# Nanobody mutations against a Bradyrhizobium DUF2285 protein

The target is a DUF2285 domain-containing protein from Bradyrhizobium, and the sequence used may be a single domain of it. The binding site combines its N-terminal loop with a helical surface where aliphatic side chains lie among charged ones.

Target sequence: MNRPPVDPDVADAAPNESAMTTYDEQHVVTYIRLLQAEGEGADWREVARIVLHIDPEREPERARTAYQSHLARAKWVTEQGRLLRGAGSK

Starting nanobody (VHH): QVQLQESGGGLVQPGGSLRLSCAASGFTFIDLLMSWVRQAPGEGREWVSTINLFPPRTYYADSVEGRFTIARDNVKNTLYLLMDSLKSDDTAVYYCARWVLRSWLDLVSYWGQGTQVTVSS

Predicted structure:
């Protein structure tokens, strides 16, 4: 059985499937962090560095694509599967 | 403040069963992942089992799959590890670990003190 990682690396782009995938199950923590960061108005470049493990100064296009696709996926997953609200939320 | 307390360890014979509990207090967060990790004398920590809150799924190390069951009681905020068919190789201190987000920057783990399980004939 695959151990779910807490702080995984990410693919260059998130899935664009109509159902939850194994990739999504392995990236739930990533998705929650992305949603929380967006809600706090964080700089997407810092989010890519810290949450996605992609250096936006060395790989700006990869970082932007990964950020945008994973954030969109996180929003989709939240609507389909009711992801946990961010830490400290009521 | 977050506090985790394991209990339920003890001495059992091979083939026996135990139920470990991990009670949490002081939480105002939603747990992302809850795990059991064990450490045998003179060895590193070994991941045993994880329960993911969303989607709710359970994961087991190959060495314990089919023998151990992880479960959570959301009302009591307690994590369990049901251990059946225990072997001498299962002898270890068992730790409860819980992963939470304090902020998107601050992904933290909390660990209990551990409970000793000894499987001996």
């Amino acid at each position: 059985m695959n151990r779910p990682p807490v702080d995984p690396d990410v693919a260059d782009a998130a899935p664009n499937e109509s159902a939850m995938t194994t990739y999504d199950e392995q990236h739930v923590v990533t998705y929650i962090r992305l949603l929380q960061a967006e809600g706090e108005g964080a700089d997407w470049r810092e989010v890519a560095r810290i949450v996605l493990h992609i250096d936006p100064e060395r790989e700006p296009e990869r970082a932007r694509t990964a950020y945008q696709s994973h954030l969109a996926r996180a929003k989709w997953v939240t609507e389909q599967g009711r992801l946990l609200r961010g830490a400290g939320s009521k | 403040q977050v506090q985790l307390q394991e209990s339920g360890g003890g001495l059992v014979q091979p083939g026996g069963s135990l139920r470990l509990s991990c009670a949490a207090s002081g939480f105002t967060f939603i747990d992302l992942l809850m795990s059991w990790v064990r450490q045998a004398p003179g060895e590193g920590r070994e991941w045993v089992s994880t329960i993911n809150l969303f989607p709710p799924r359970t994961y087991y190390a190959d060495s314990v799959e089919g023998r151990f069951t992880i479960a959570r009681d959301n009302v009591k905020n307690t994590l369990y590890l049901l251990m059946d068919s225990l072997k001498s190789d299962d002898t270890a201190v068992y730790y409860c670990a819980r992963w939470v987000l304090r902020s998107w920057l601050d992904l933290v783990s909390y660990w209990g003190q551990g409970t000793q399980v000894t499987v001996s004939s």

All structures and binding changes here come from computational prediction, and none is measured at the bench. Residues are numbered sequentially along each chain, without an antibody numbering scheme.

In the starting model, the binder's CDR3 lies against the target's helices, while framework and CDR residues meet the N-terminal loop. Each design is made from the template, meaning the best design so far, and compared with it. All mutations are in the binder.

## Leucine in place of Phe54

Leucine in place of Phe54, when put into the template, leaves predicted binding about where it was. In CDR2, the phenylalanine rests against target Gly81 and Leu83, whereas leucine only grazes target Val28. The ring's contacts seem to contribute little in this setting, and the template keeps Phe54.

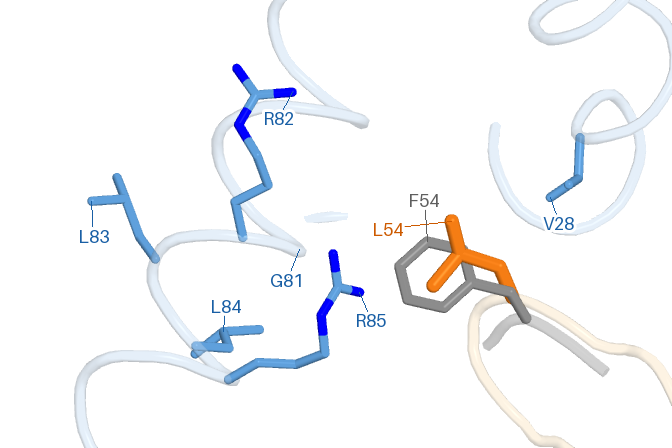
Leucine in place of Phe54 near target Val28, Gly81 and Leu83, with the old side chain gray, the new one orange and target residues blue. Throughout, dashed lines are the polar contacts of just the one model drawn; the text goes by what most predictions agree on, which may be fewer bonds.

## Valine in place of Leu33

For the design with valine in place of Leu33, predicted affinity is similar to the template's. This CDR1 leucine contacts target Val6. The shorter valine just reaches target Val29, and binder Trp104 loses its packing against target Arg33. These small changes appear tolerable, but the mutation is not carried forward.

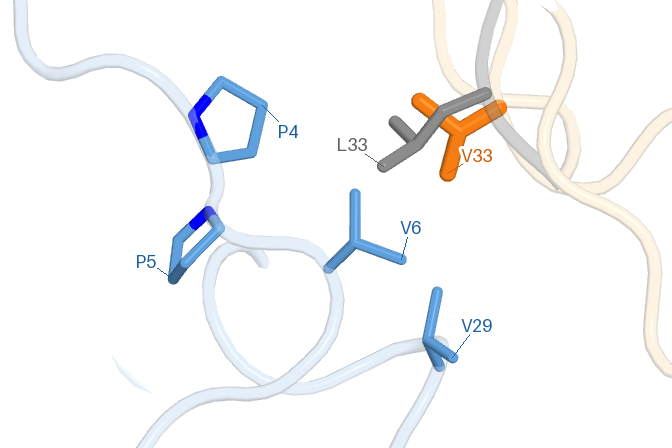
Valine in place of Leu33, with target Pro4, Pro5, Val6 and Val29.

## Glutamine in place of Phe29

Our calculations indicate that glutamine in place of Phe29 favors complex formation. Neither side chain at this CDR1 position keeps a steady contact with the target. Elsewhere, binder Phe54 gains contact with target Thr78. Binder Trp104 gains packing and a backbone hydrogen bond with target Glu40, while giving up packing against target Arg33 and a backbone hydrogen bond to target Gln36. The benefit may therefore be indirect, through the way the loops settle. This design becomes the template.

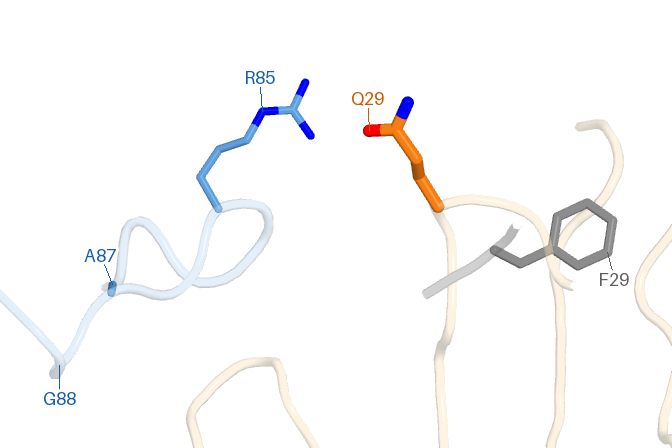
Glutamine in place of Phe29, with target Arg85, Ala87 and Gly88.

## Alanine in place of Leu53 and glycine in place of Pro55

With alanine in place of Leu53 and glycine in place of Pro55, modelled binding improves over the template. Position 53 has no lasting target contact before or after. Pro55 lies against target Met20, while the glycine only brushes target Arg85. Exchanging rigid proline for flexible glycine may let CDR2 sit more comfortably, but the contacts do not explain the gain, and neither mutation is tested alone. Both join Gln29 in the template.

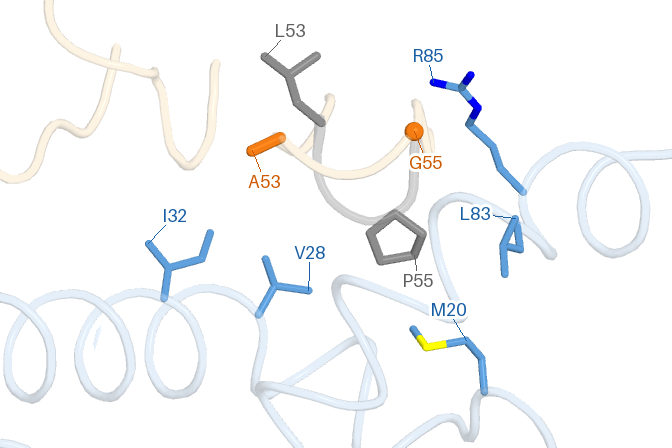
Glycine in place of Pro55 and alanine in place of Leu53, with target Met20, Val28, Ile32 and Arg85.

## Tyrosine in place of Trp104

Basically, tyrosine in place of Trp104 pushes predicted binding downward. This CDR3 tryptophan nestles among target Gln36, Ala37, Glu40, Ala42, Glu46, Val47, Ile50 and Val51. Tyrosine retains the backbone hydrogen bonds to target Arg33 and Glu40, but its packing shrinks to target Ala37, Ala42 and Val47. A single ring probably cannot cover this largely nonpolar patch as the larger indole does. Trp104 stays.

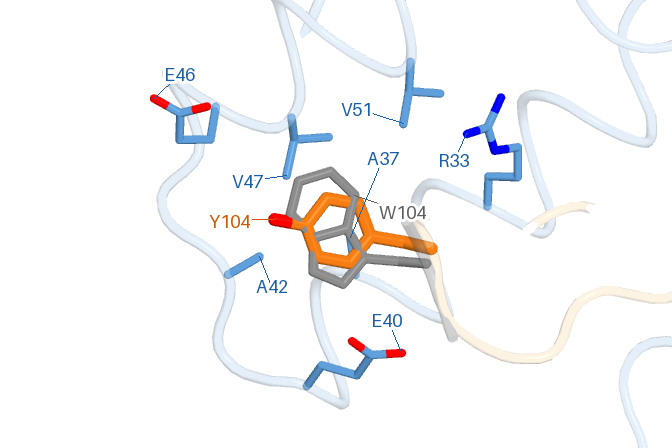
Tyrosine in place of Trp104, with target Ala37, Glu40, Ala42, Val47 and Val51.

## Isoleucine in place of Tyr59 and methionine in place of Trp104

Isoleucine in place of Tyr59 and methionine in place of Trp104, introduced together, shift predicted binding sharply for the worse. In the template, Tyr59 of CDR2 contacts target Met1 and Pro4, while Trp104 covers the helical patch. The variant cannot be placed reliably on the target, so its contacts are unknown. Removing aromatic rings from two separate parts of the interface may be too costly, though the share of each is unclear. Neither mutation is kept.

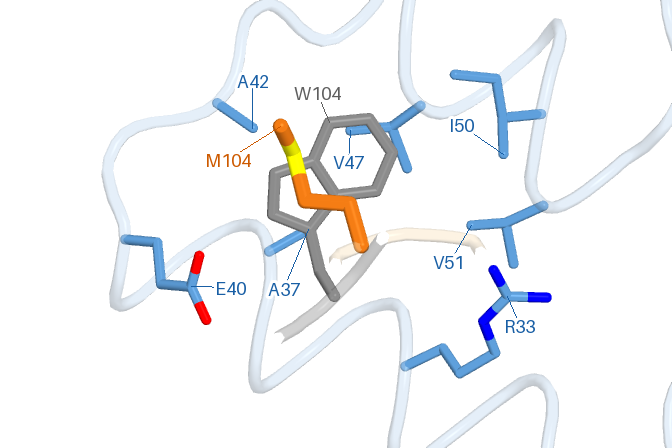
Methionine in place of Trp104, overlaid on the template's pose, with target Ala37, Val47, Ile50 and Val51.

## Alanine in place of Asn52 and asparagine in place of Trp104

For the design with alanine in place of Asn52 and asparagine in place of Trp104, computed affinity is far lower than the template's. No dependable binding geometry emerges. Asn52 in CDR2 only skims target Val28, so suspicion falls mainly on the small, polar amide replacing the indole, although the pair does not isolate it. The template is unchanged.

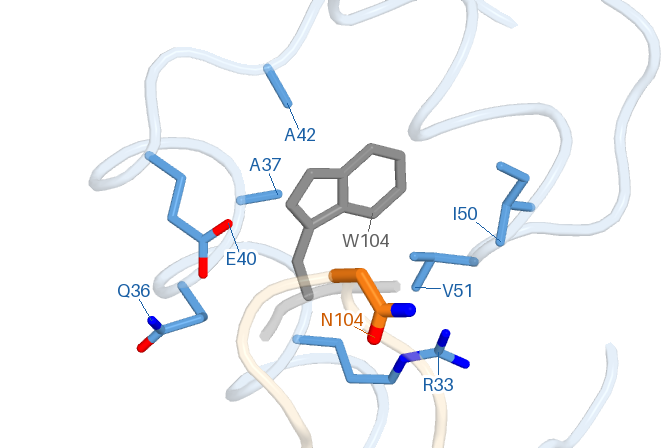
Asparagine in place of Trp104, overlaid on the template's pose, with target Gln36, Ala37, Glu40 and Ile50.

## Threonine in place of Leu107

Our calculations indicate that threonine in place of Leu107 strongly disfavors complex formation. This CDR3 leucine touches both Val6 in the target's N-terminal loop and Arg33 on its helical surface. Threonine keeps only a faint contact with that arginine, and binder Trp99 also loses target Val6. The shorter, more polar side chain probably breaks up a nonpolar cluster linking the two parts of the site. Leu107 stays.

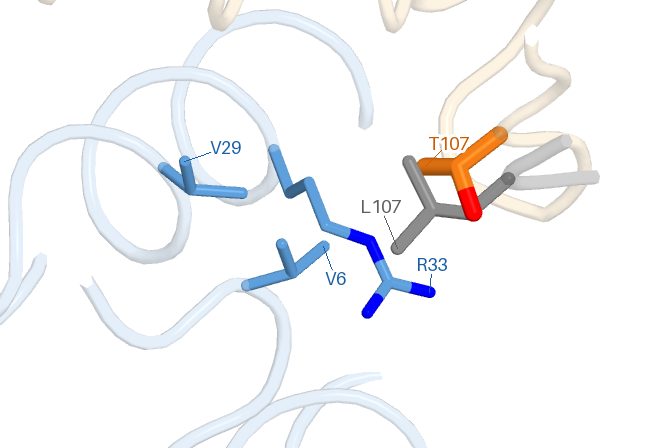
Threonine in place of Leu107, with target Val6, Val29 and Arg33.

## Phenylalanine in place of Arg57 and alanine in place of Arg102

With phenylalanine in place of Arg57 and alanine in place of Arg102, modelled binding deteriorates greatly. Arg57 in CDR2 forms a salt bridge with target Glu25. Phenylalanine lies against target Met20 and Glu25 but cannot pair with the charge, and binder Asn52 gains packing against target Val28. Position 102 in CDR3 has no steady target contact in either form. The lost salt bridge is the likelier cause, but an indirect role for Arg102 remains possible. The template keeps both arginines.

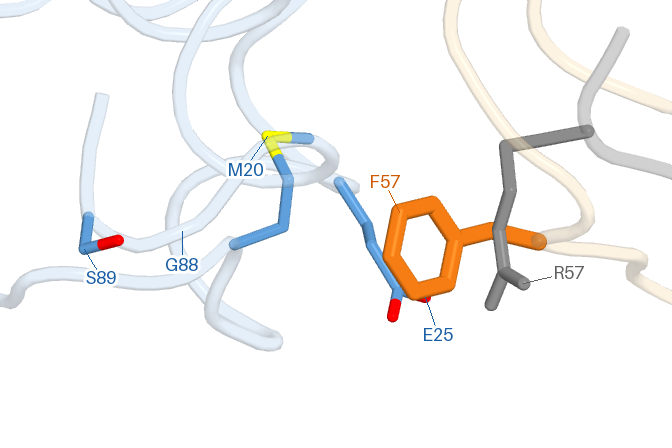
Phenylalanine in place of Arg57, with target Met20, Glu25, Gly88 and Ser89.

## Serine in place of Leu101 and methionine in place of Trp104

Put simply, serine in place of Leu101 with methionine in place of Trp104 drives expected binding far downward. In the template, Leu101 lies along target Ile32, Arg33 and Gln36, next to the patch under binder Trp104. The variant yields no trustworthy placement, plausibly because CDR3 loses nonpolar bulk at two nearby points. Both mutations are set aside.

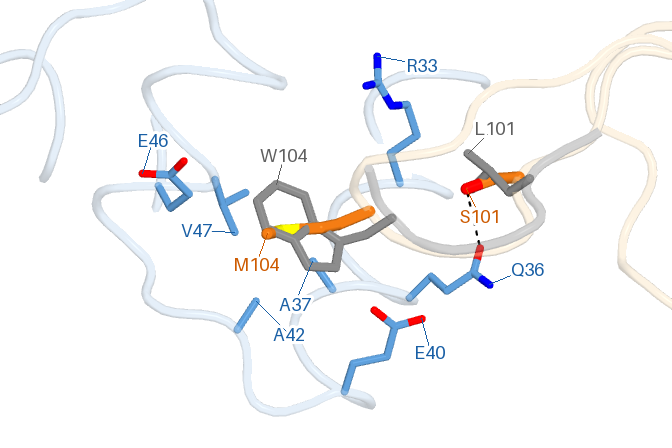
Methionine in place of Trp104 and serine in place of Leu101, with target Arg33, Gln36, Ala37 and Val47.

## Glutamate in place of Ser109

Glutamate in place of Ser109, when put into the template, shifts predicted binding favorably. The serine, late in CDR3, has no stable partner on the target. The longer, negatively charged glutamate forms a salt bridge with target Arg3. Binder Trp47 also gains packing against target Met1, and binder Arg57 against target Glu25. The new charge pair probably helps secure the target's N-terminal loop, and this design becomes the template.

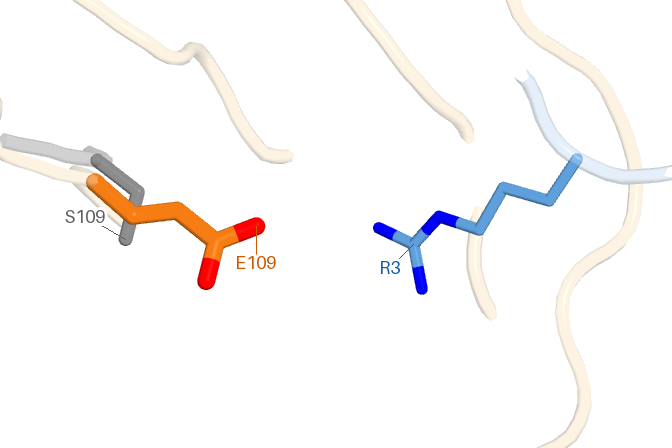
Glutamate in place of Ser109, with target Arg3.

## Aspartate in place of Trp104

For the design with aspartate in place of Trp104, predicted affinity is far lower than the template's. Its position on the target is too uncertain to assign contacts. Aspartate lacks the indole's broad surface and would bring a negative charge near target Glu40 and Glu46, so both lost packing and repulsion may contribute. Trp104 is retained.

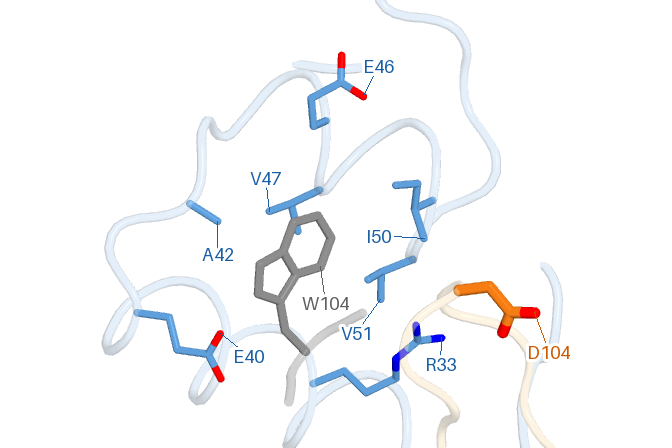
Aspartate in place of Trp104, overlaid on the template's pose, with target Glu40, Glu46, Val47 and Ile50.

## Methionine in place of Phe54

Our calculations indicate that methionine in place of Phe54 is roughly neutral toward complex formation. In this template, Phe54 contacts target Val28 and Ile32 and makes a backbone hydrogen bond to target Arg85. Methionine preserves these and also reaches target Val77 and Thr78, while binder Leu33 picks up target Pro4. However, binder Trp47 loses target Met1, and binder Glu109 loses its salt bridge to target Arg3. Gains and losses may cancel, and Phe54 stays.

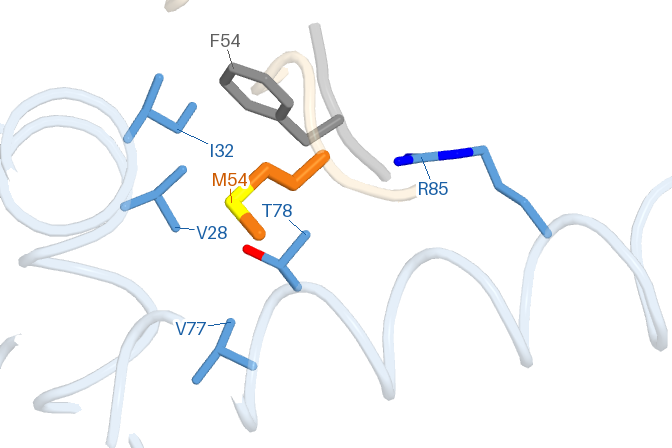
Methionine in place of Phe54, with target Val28, Ile32, Val77, Thr78 and Arg85.

## Valine in place of Ile30

With valine in place of Ile30, modelled binding holds steady. The CDR1 isoleucine makes only glancing contact with target Ile32 and Gln36, and valine still brushes the former. Trimming one carbon at the edge of the interface seems to matter little. The template keeps Ile30.

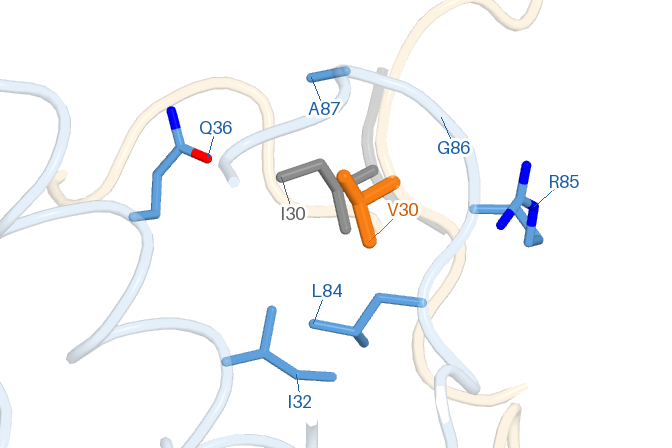
Valine in place of Ile30, with target Ile32, Gln36 and Arg85.

## Lysine in place of Trp99

In short, lysine in place of Trp99 pushes predicted binding downward. Both side chains at this CDR3 position contact target Val6. With lysine, though, binder Leu107 loses that valine, and the salt bridge from binder Glu109 to target Arg3 disappears. The indole may support its neighbors, and a new positive charge may disturb the ion pair. Trp99 stays.

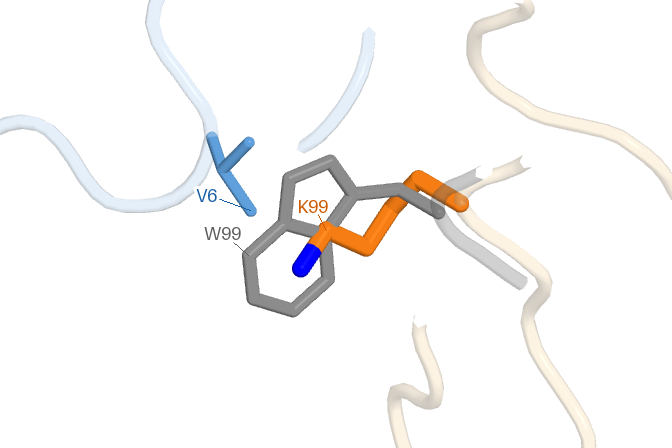
Lysine in place of Trp99, with target Val6.

## Alanine in place of Leu105

Alanine in place of Leu105, when put into the template, leaves computed binding essentially unchanged. Like the leucine, it contacts target Ile50. Elsewhere in CDR3, Leu107 gains target Asp7 and Leu101 loses target Ile32. A methyl group appears sufficient here but offers no clear advantage, so Leu105 remains.

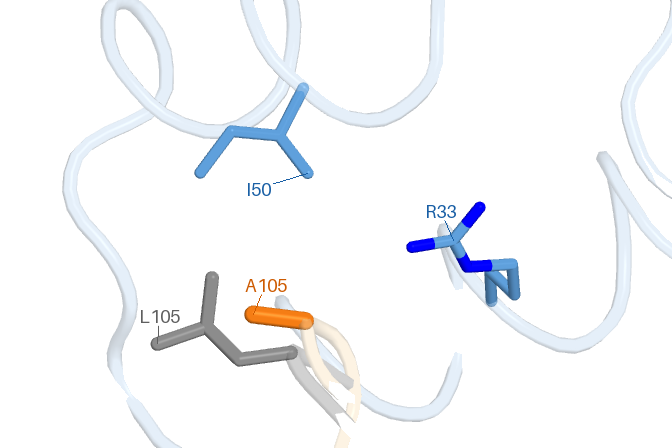
Alanine in place of Leu105, with target Arg33 and Ile50.

## The final design and what the target wants

The best design overall has glutamine in place of Phe29, alanine in place of Leu53, glycine in place of Pro55 and glutamate in place of Ser109. Its predicted binding is far better than the starting nanobody's, and its interface is modelled with confidence.

Final sequence: QVQLQESGGGLVQPGGSLRLSCAASGFTQIDLLMSWVRQAPGEGREWVSTINAFGPRTYYADSVEGRFTIARDNVKNTLYLLMDSLKSDDTAVYYCARWVLRSWLDLVEYWGQGTQVTVSS

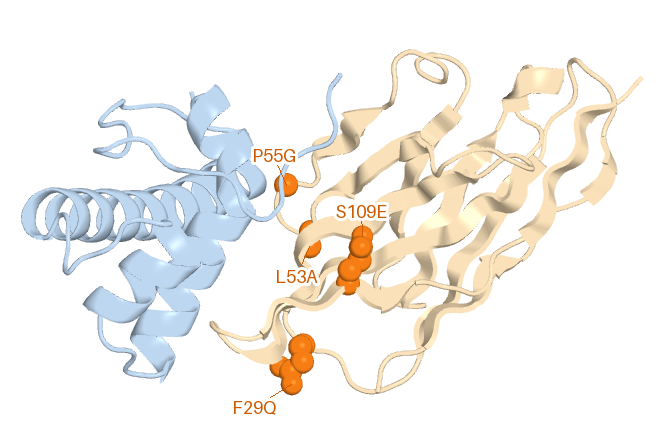
The whole final complex, with the target pale blue, the binder pale orange and side chains that differ from the start as orange spheres.

The predictions favor a binder whose CDR3 supplies large nonpolar side chains. Tryptophan at 104 covers the patch around target Ala37, Val47, Ile50 and Val51, and every design replacing it fares worse, even with tyrosine. Leucine at 107 and tryptophan at 99 are favored against target Val6. Around this core, the models favor complementary charges: binder Glu109 opposite target Arg3 and, on less direct evidence, binder Arg57 opposite target Glu25. Binder Tyr59 and Leu101 add packing, although neither is tested alone.

The predictions also favor binder Gln29 and the Ala53 and Gly55 pair, apparently for indirect reasons, and they tolerate the nonpolar swaps tried at binder positions 30, 33, 54 and 105. They argue against a smaller or acidic residue at 104, a short polar one at 107, lysine at 99, and removing the arginines at 57 and 102 together.